User: The target is the response regulator receiver protein from Denitrovibrio.

Target sequence: MKILIADDSAIARKFLIKSLPQDIDLEVRECVNGKECVDIYPEFKPDLLFLDLTMPVMDGIEALEIIRKADPDAIVYVLTADIQKTTHKKVIELGAYKFIKKPPQKETIGDAVRELAEFLSR

Starting binder: NSKNLSKAEKKKQAKILARIEKLTKKRLKEHLKDLKEVGFSKKQQKKAMKQLINIILRRVKRRYPGMYGFKKLFKKLLKEVDQ

Predicted starting complex, target first:
């Protein structure tokens, strides 16, 4: 399973990586802004994207819109500290698969990856 | 014989379909809760639920090419959303 993590915080990325299941074969790549995320996505072809919204160069809302237009099958878990309902509505309308408030619990991240693996098993 | 393999394959596919239905319904319940919490109208809720169903359908069809029964399952789920 291929996982892409887009977040400008090194601490946030390390926490996500440590929260991933150890018993699933995972290939993980990181990016630190929306521009890198958009550029890496079609090359890497992730099964799951963890996407922060507040990033330099290109924010996560713009990145989400570009990725969803290019790949209607994209599974994107938006992680953000921005709890505004207008932001939440916007990411849902763009087709985010799940919205997760920061800081996430380790169990929330692990369960999200296991649930996707159950969809894709066999 | 090939007919016996076809029956066994039908049983295997039925187990996969049941798992996909269970997981999809769980995800849809969570999604609907979120849509209500953020204040989507019923029309907006139906649109967002159908969008999620279509994302899941495309993804499982890519994972299980040549498997039958997804179209019928997801047609049922889409109809339930309209109710």
């Amino acid at each position: 399973m291929k996982i892409l993590i887009a977040d400008d915080s090194a601490i946030a990325r390390k926490f996500l990586i440590k929260s991933l299941p150890q018993d699933i074969d995972l290939e993980v790549r990181e990016c630190v802004n929306g521009k890198e995320c958009v550029d890496i996505y079609p090359e890497f072809k992730p099964d799951l994207l963890f996407l922060d919204l507040t990033m330099p160069v290109m924010d996560g809302i713009e990145a989400l819109e570009i990725i969803r237009k290019a790949d209607p099958d994209a599974i994107v878990y938006v992680l953000t500290a921005d709890i505004q309902k207008t932001t939440h509505k916007k990411v849902i309308e763009l087709g985010a698969y799940k919205f997760i408030k920061k800081p996430p619990q380790k169990e929330t991240i692990g369960d999200a990856v296991r649930e996707l693996a159950e969809f894709l098993s066999r | 014989n090939s007919k016996n393999l076809s029956k066994a394959e039908k049983k295997k596919q039925a187990k996969i379909l049941a798992r996909i239905e269970k997981l999809t319904k769980k995800r849809l319940k969570e999604h609907l809760k979120d849509l209500k919490e953020v204040g989507f109208s019923k029309k907006q809720q139906k649109k967002a639920m159908k969008q999620l169903i279509n994302i899941i359908l495309r993804r499982v069809k890519r994972r299980y090419p040549g498997m039958y029964g997804f179209k019928k399952l997801f047609k049922k789920l889409l109809k339930e959303v309209d109710q």

Reply: All structures and binding changes here are computational predictions, not measurements.

User: If we swap in p.Arg27Thr + p.Ile55Glu, does the binder hold the target any differently?

Reply: Yes, its predicted hold weakens, so the start remains the incumbent. In the binder's first helix, Thr27 still meets target Tyr97 but loses arginine's hydrogen bond to that residue's backbone. In the second, Glu55 turns a contact with target Arg68 into a salt bridge, apparently too little compensation.

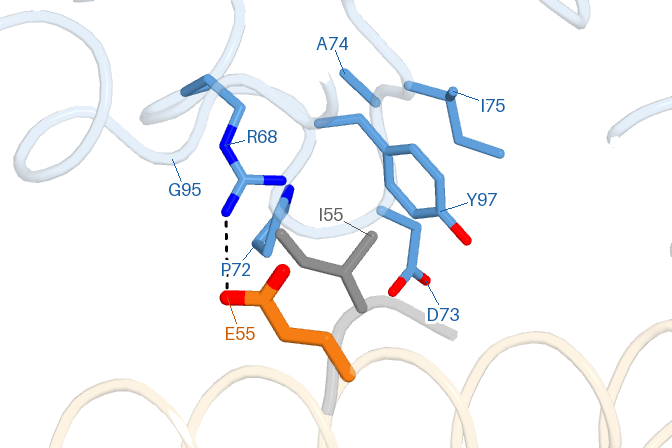
p.Ile55Glu near target Arg68 and Asp73, with the old side chain gray, the new orange and the target blue. The close-ups each come from a single predicted structure, whose polar contacts are dashed; some don't hold up in repeat predictions, and the text doesn't count them.

User: Relative to the incumbent, is p.Arg58Ser + p.Arg59Ile + p.Arg63Asp tighter or looser?

Reply: Neither; predicted affinity is similar, and the incumbent stays. Along the second helix, Ser58 hydrogen-bonds to target Asp73, Ile59 gives up the salt bridge to target Asp47, and Asp63 shifts hydrogen bonding to target Ser121. The new bonds may offset the losses.

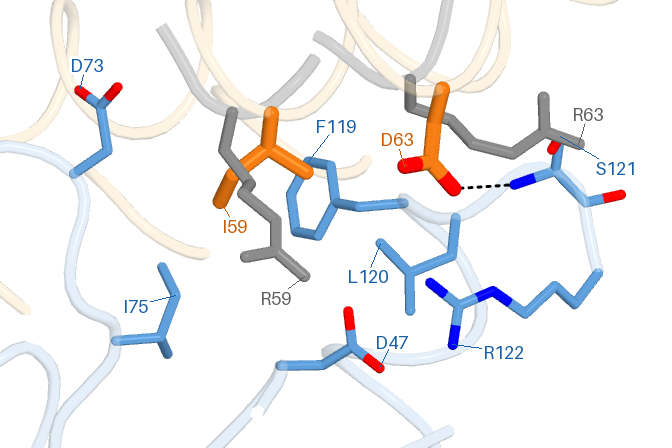
p.Arg63Asp and p.Arg59Ile near target Asp47, Ile75 and Ser121.

User: Tell me whether p.Thr24Ser + p.Val38Ala + p.Tyr64Asn leaves binding better or worse.

Reply: Neither, as modelled, so none is kept. In the first helix, position 24 still only grazes target Phe119, and the smaller Ala38 still reaches target His88 and Lys89. Loop residue Asn64 loses tyrosine's hydrogen bonds to the target backbone, seemingly a tolerable loss.

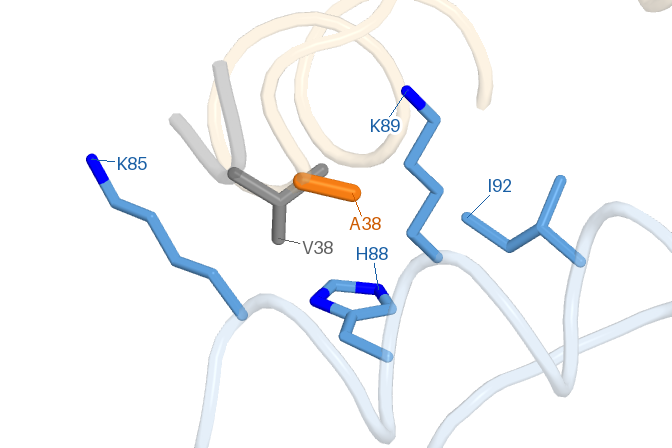
p.Val38Ala beside target His88 and Lys89.

User: Does p.Thr24Trp + p.Phe40Gln + p.Val60Ile change the hold?

Reply: Yes, the modelled hold slips, and the design is dropped. Trp24 gains contact with target Glu115, Phe119 and Leu120, while Ile60 in the second helix stays marginal. Polar Gln40, in the loop between the helices, loses phenylalanine's contact with target Ile92 and Glu93. Binder Arg19 also loses its hydrogen bonds, and either loss could matter.

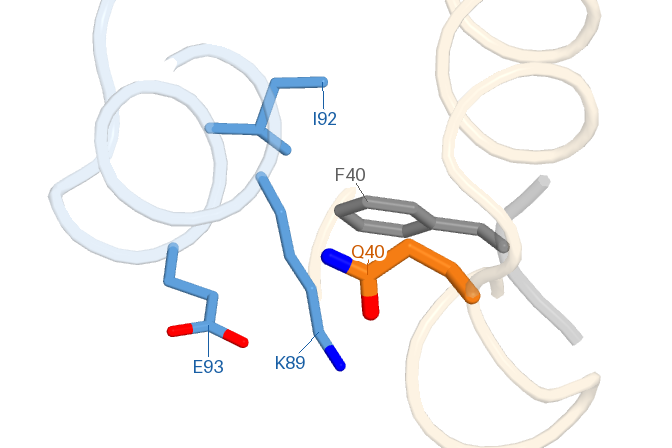
p.Phe40Gln near target Lys89, Ile92 and Glu93.

User: Is p.Asn54Arg + p.Arg63Ile + p.Tyr64His tighter or looser?

Reply: Tighter, by prediction, and it becomes the incumbent. Arg54 in the second helix brushes target Asp73, where asparagine had no steady contact. Ile63 keeps contact with target Leu120 and Arg122 while removing a positive charge near the latter. His64 keeps a hydrogen bond to target Ser121 and settles against Arg122. The fit to the target's tail may improve, but no single mutation earns the credit.

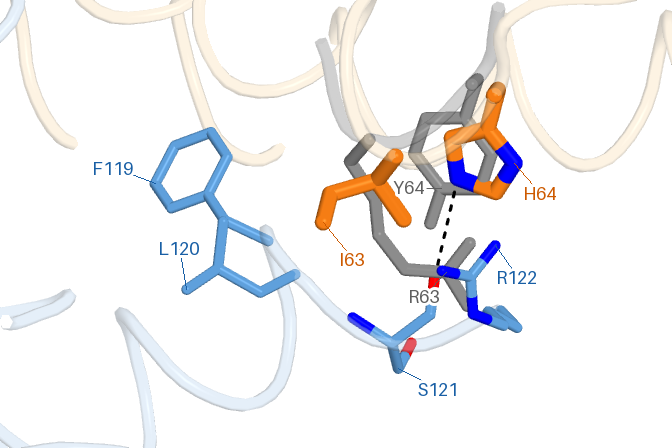
p.Arg63Ile and p.Tyr64His beside target Leu120, Ser121 and Arg122.

User: Is binding better or worse with p.Leu35Val + p.Ile63Arg + p.His64Tyr?

Reply: Predicted binding is about equal, so the incumbent stands. Val35 in the first helix meets target Ile92, as leucine does. Arg63 hydrogen-bonds to the target's tail, while Tyr64 loses histidine's bond there. Restoring both starting residues costs little here, which casts doubt on their replacements explaining the earlier gain.

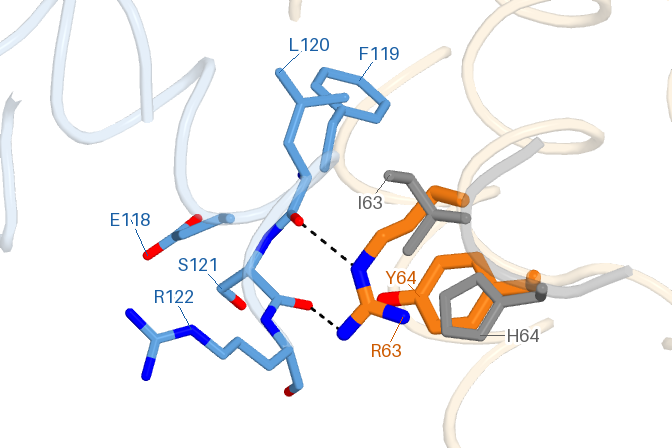
p.Ile63Arg and p.His64Tyr along target Phe119 to Arg122.

User: If we swap in p.Arg27Met + p.Arg62Asn, does the hold differ?

Reply: Yes, it is predicted to be far weaker, and neither is kept. Met27 touches target Tyr97, Glu115 and Phe119 but cannot make arginine's hydrogen bond. Short, neutral Asn62 in the second helix loses the salt bridge to target Asp73.

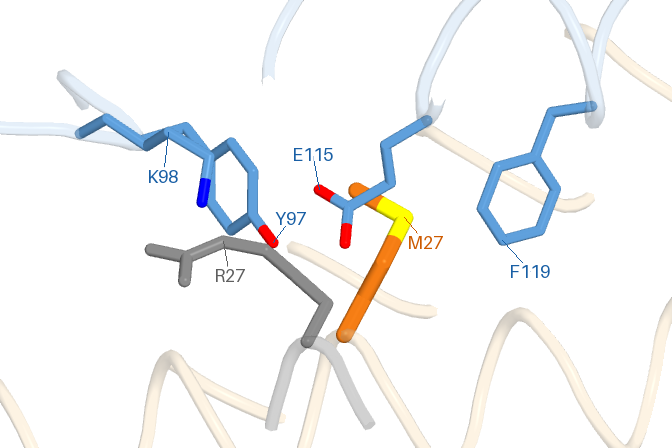
p.Arg27Met near target Tyr97, Glu115 and Phe119.

User: Is p.Ile20Leu + p.Arg27Thr + p.Arg62Leu tighter or looser than the incumbent?

Reply: Much looser in the prediction, so it is discarded. Leu20 in the first helix preserves contact with target Phe119, but Thr27 lacks the hydrogen bond to target Tyr97, and Leu62 cannot pair with target Asp73. Removing these arginines together again looks costly, though their shares are unclear.

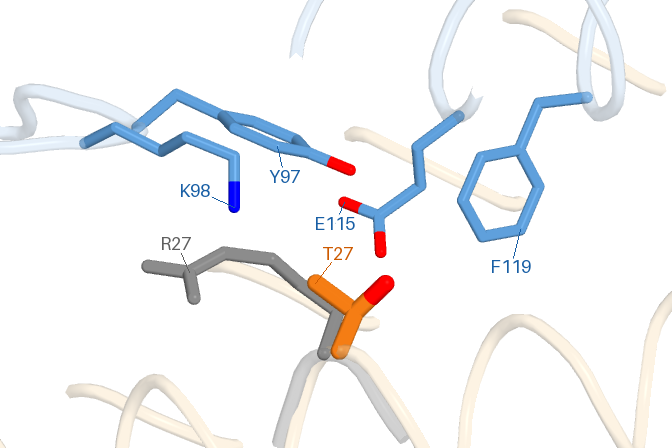
p.Arg27Thr near target Tyr97 and Lys98.

User: Does p.Glu37Leu + p.Arg59Tyr leave binding better or worse?

Reply: Neither; computed binding is about level, and the incumbent stays. Leu37 in the first helix loses a backbone hydrogen bond to target Lys85. Tyr59 trades polar bonds to target Asp47 and Asp73 for contact with target Leu116, while keeping Ile75. Hydrophobic contact seems able to substitute for charge here.

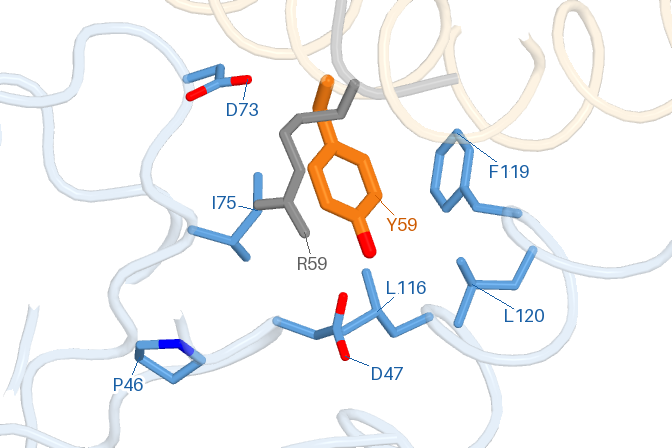
p.Arg59Tyr near target Asp47, Ile75 and Leu116.

User: Does the binder hold on differently with p.Leu23Phe + p.Glu37Gln + p.Gly39Glu?

Reply: Yes, its predicted grip loosens, so these are dropped. Bulkier Phe23 in the first helix keeps target Phe119 but exchanges Glu118 for Tyr97 and Glu115. Gln37 loses the backbone bond to target Lys85, which Glu39 in the loop now salt-bridges. Crowding or the loss of a flexible glycine could contribute; the contacts give no clear answer.

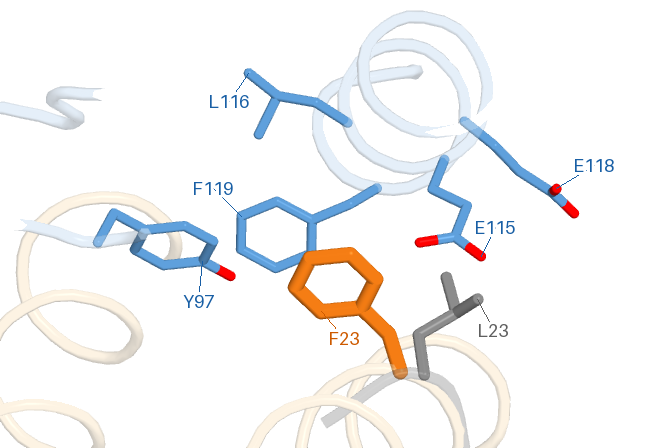
p.Leu23Phe near target Tyr97, Glu115 and Phe119.

User: Tighter or looser with p.Arg19Glu + p.His31Leu?

Reply: Far looser, as computed, and the incumbent stands. Both sit in the first helix, where position 31 only skims target Ile92 either way. Glu19 loses arginine's hydrogen bonds to target Ser121 and puts negative charge near target Glu118, making it the likelier cause.

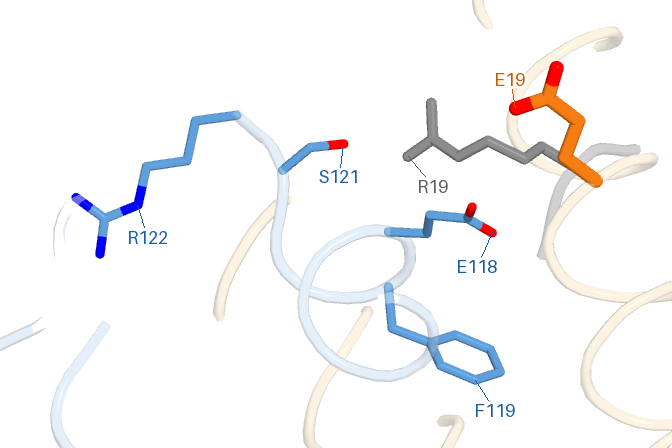
p.Arg19Glu near target Glu118 and Ser121.

User: Tell me whether p.Leu52Phe + p.Arg62Lys binds better or worse.

Reply: Worse, by prediction, so neither carries forward. Phe52 in the second helix lies against target Tyr97, as leucine does. Lys62 stays positive yet loses the salt bridge to target Asp73. Arginine's reach may matter, although the larger Phe52 could also be responsible.

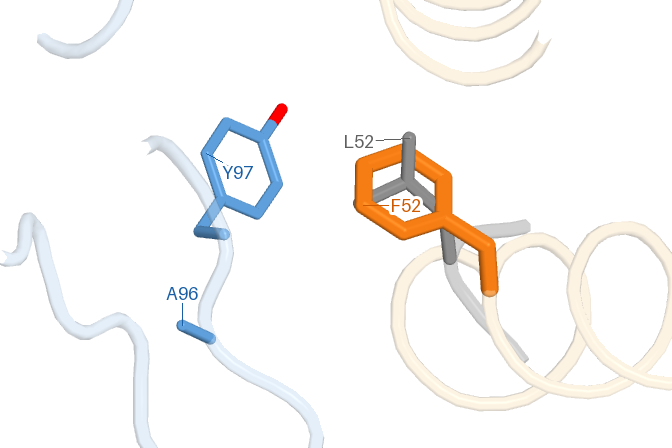
p.Leu52Phe beside target Ala96 and Tyr97.

User: If we swap in p.Leu35Val + p.Ile56Met, does the hold change?

Reply: Yes, the modelled hold improves, making this the incumbent. Val35 keeps target Ile92, and Met56 in the second helix keeps target Tyr97 and Phe119. Flexible methionine may fit those rings better than branched isoleucine, though it is never tested alone. Binder Lys26 gains a salt bridge to target Glu115, but that also appears in weaker designs. Binder Arg27 loses its hydrogen bond, so that bond seems dispensable.

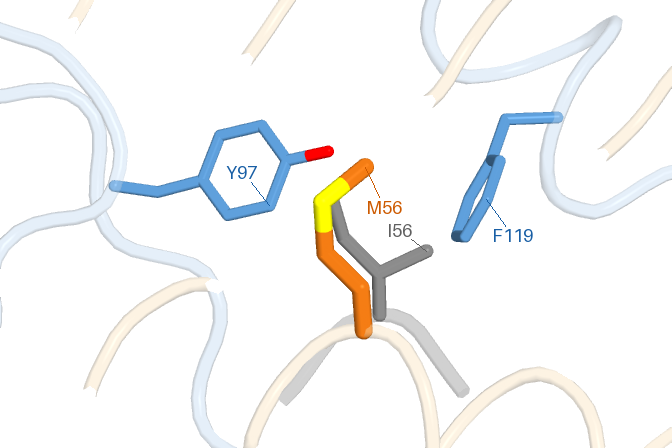
p.Ile56Met beside target Tyr97 and Phe119.

User: Relative to that incumbent, is p.Lys12Glu + p.Lys22Arg tighter or looser?

Reply: Neither; predicted affinity matches, so the incumbent stays. In the first helix, position 12 remains out of contact, while Arg22 gains a salt bridge to target Glu118. An exposed charge pair may add little because water competes for both partners.

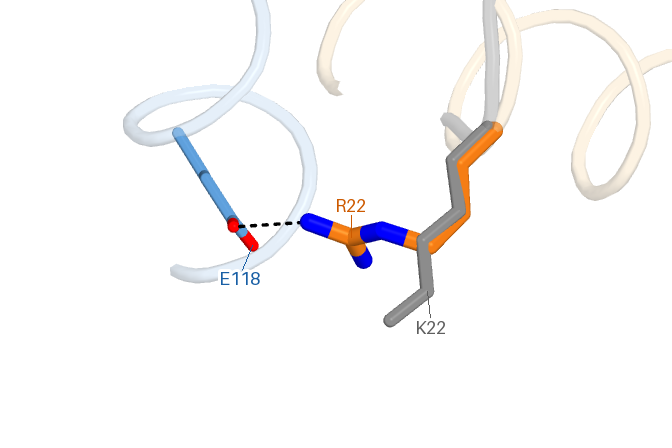
p.Lys22Arg beside target Glu118.

User: With p.Phe40Asn + p.Ile55Tyr, does the design fare better or worse than the incumbent?

Reply: Its predicted binding is much worse, and both mutations are dropped. Tyr55 leaves target Arg68, reaches Tyr97 and hydrogen-bonds to the backbone of target Asp73 and Ala74. Asn40 loses target Ile92 and Glu93 and scarcely reaches Lys89. Like Gln40, it suggests that a polar side chain poorly replaces the ring, though Tyr55 may contribute.

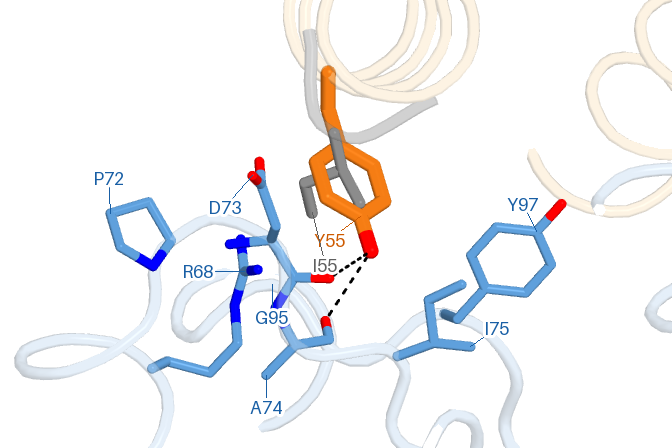
p.Ile55Tyr near target Arg68, Asp73, Ala74 and Tyr97.

User: Does p.Thr24Ser + p.Arg58Ala alter the hold?

Reply: Not really; the prediction is about the same, and the incumbent stays. Ser24 remains at the fringe of target Phe119. Ala58 still touches target Asp73 but loses the salt bridge to it and the hydrogen bond to target Pro72. Relief of repulsion from target Arg68 may compensate.

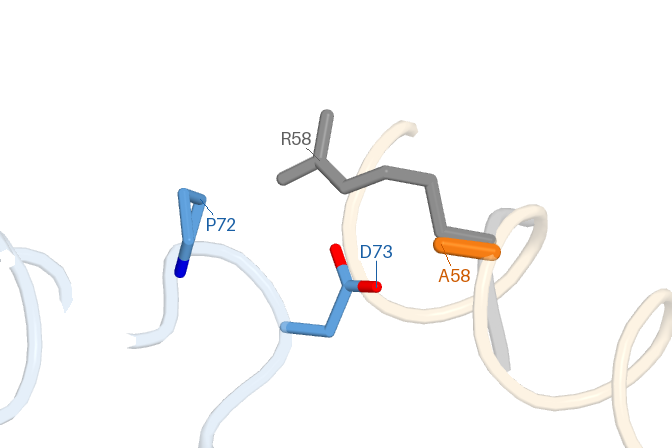
p.Arg58Ala beside target Pro72 and Asp73.

User: Which design is best overall, and what does this target want?

Reply: The best carries p.Leu35Val + p.Asn54Arg + p.Ile56Met + p.Arg63Ile + p.Tyr64His. It is predicted to bind far better than the start, with a confidently modelled interface.

Final binder: NSKNLSKAEKKKQAKILARIEKLTKKRLKEHLKDVKEVGFSKKQQKKAMKQLIRIMLRRVKRIHPGMYGFKKLFKKLLKEVDQ

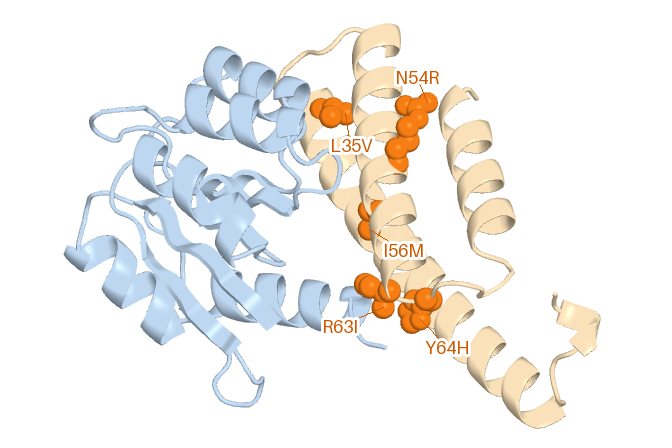
The final complex, with the target pale blue, the binder pale orange and side chains differing from the start as orange spheres.

The predictions favor hydrophobic cover for target Tyr97 and Phe119, from binder Ile20, Leu23, Leu52 and Met56, and for target Ile92, from binder Val35, Val38 and Phe40. Around these patches they favor binder arginines at 19, facing target Glu118 and Ser121; at 27, against target Tyr97; and at 62, paired with target Asp73. Binder Ile63 and His64 suit the target's tail, although positions 58, 59, 63 and 64 tolerate varied chemistry.

Because the mutations come in groups, the cautions are inferences. The predictions disfavor an acid at binder position 19, a polar residue at 40, replacing Arg27 or Arg62, and possibly aromatic bulk at 23, 52 or 55. An added salt bridge is no guarantee of a predicted gain.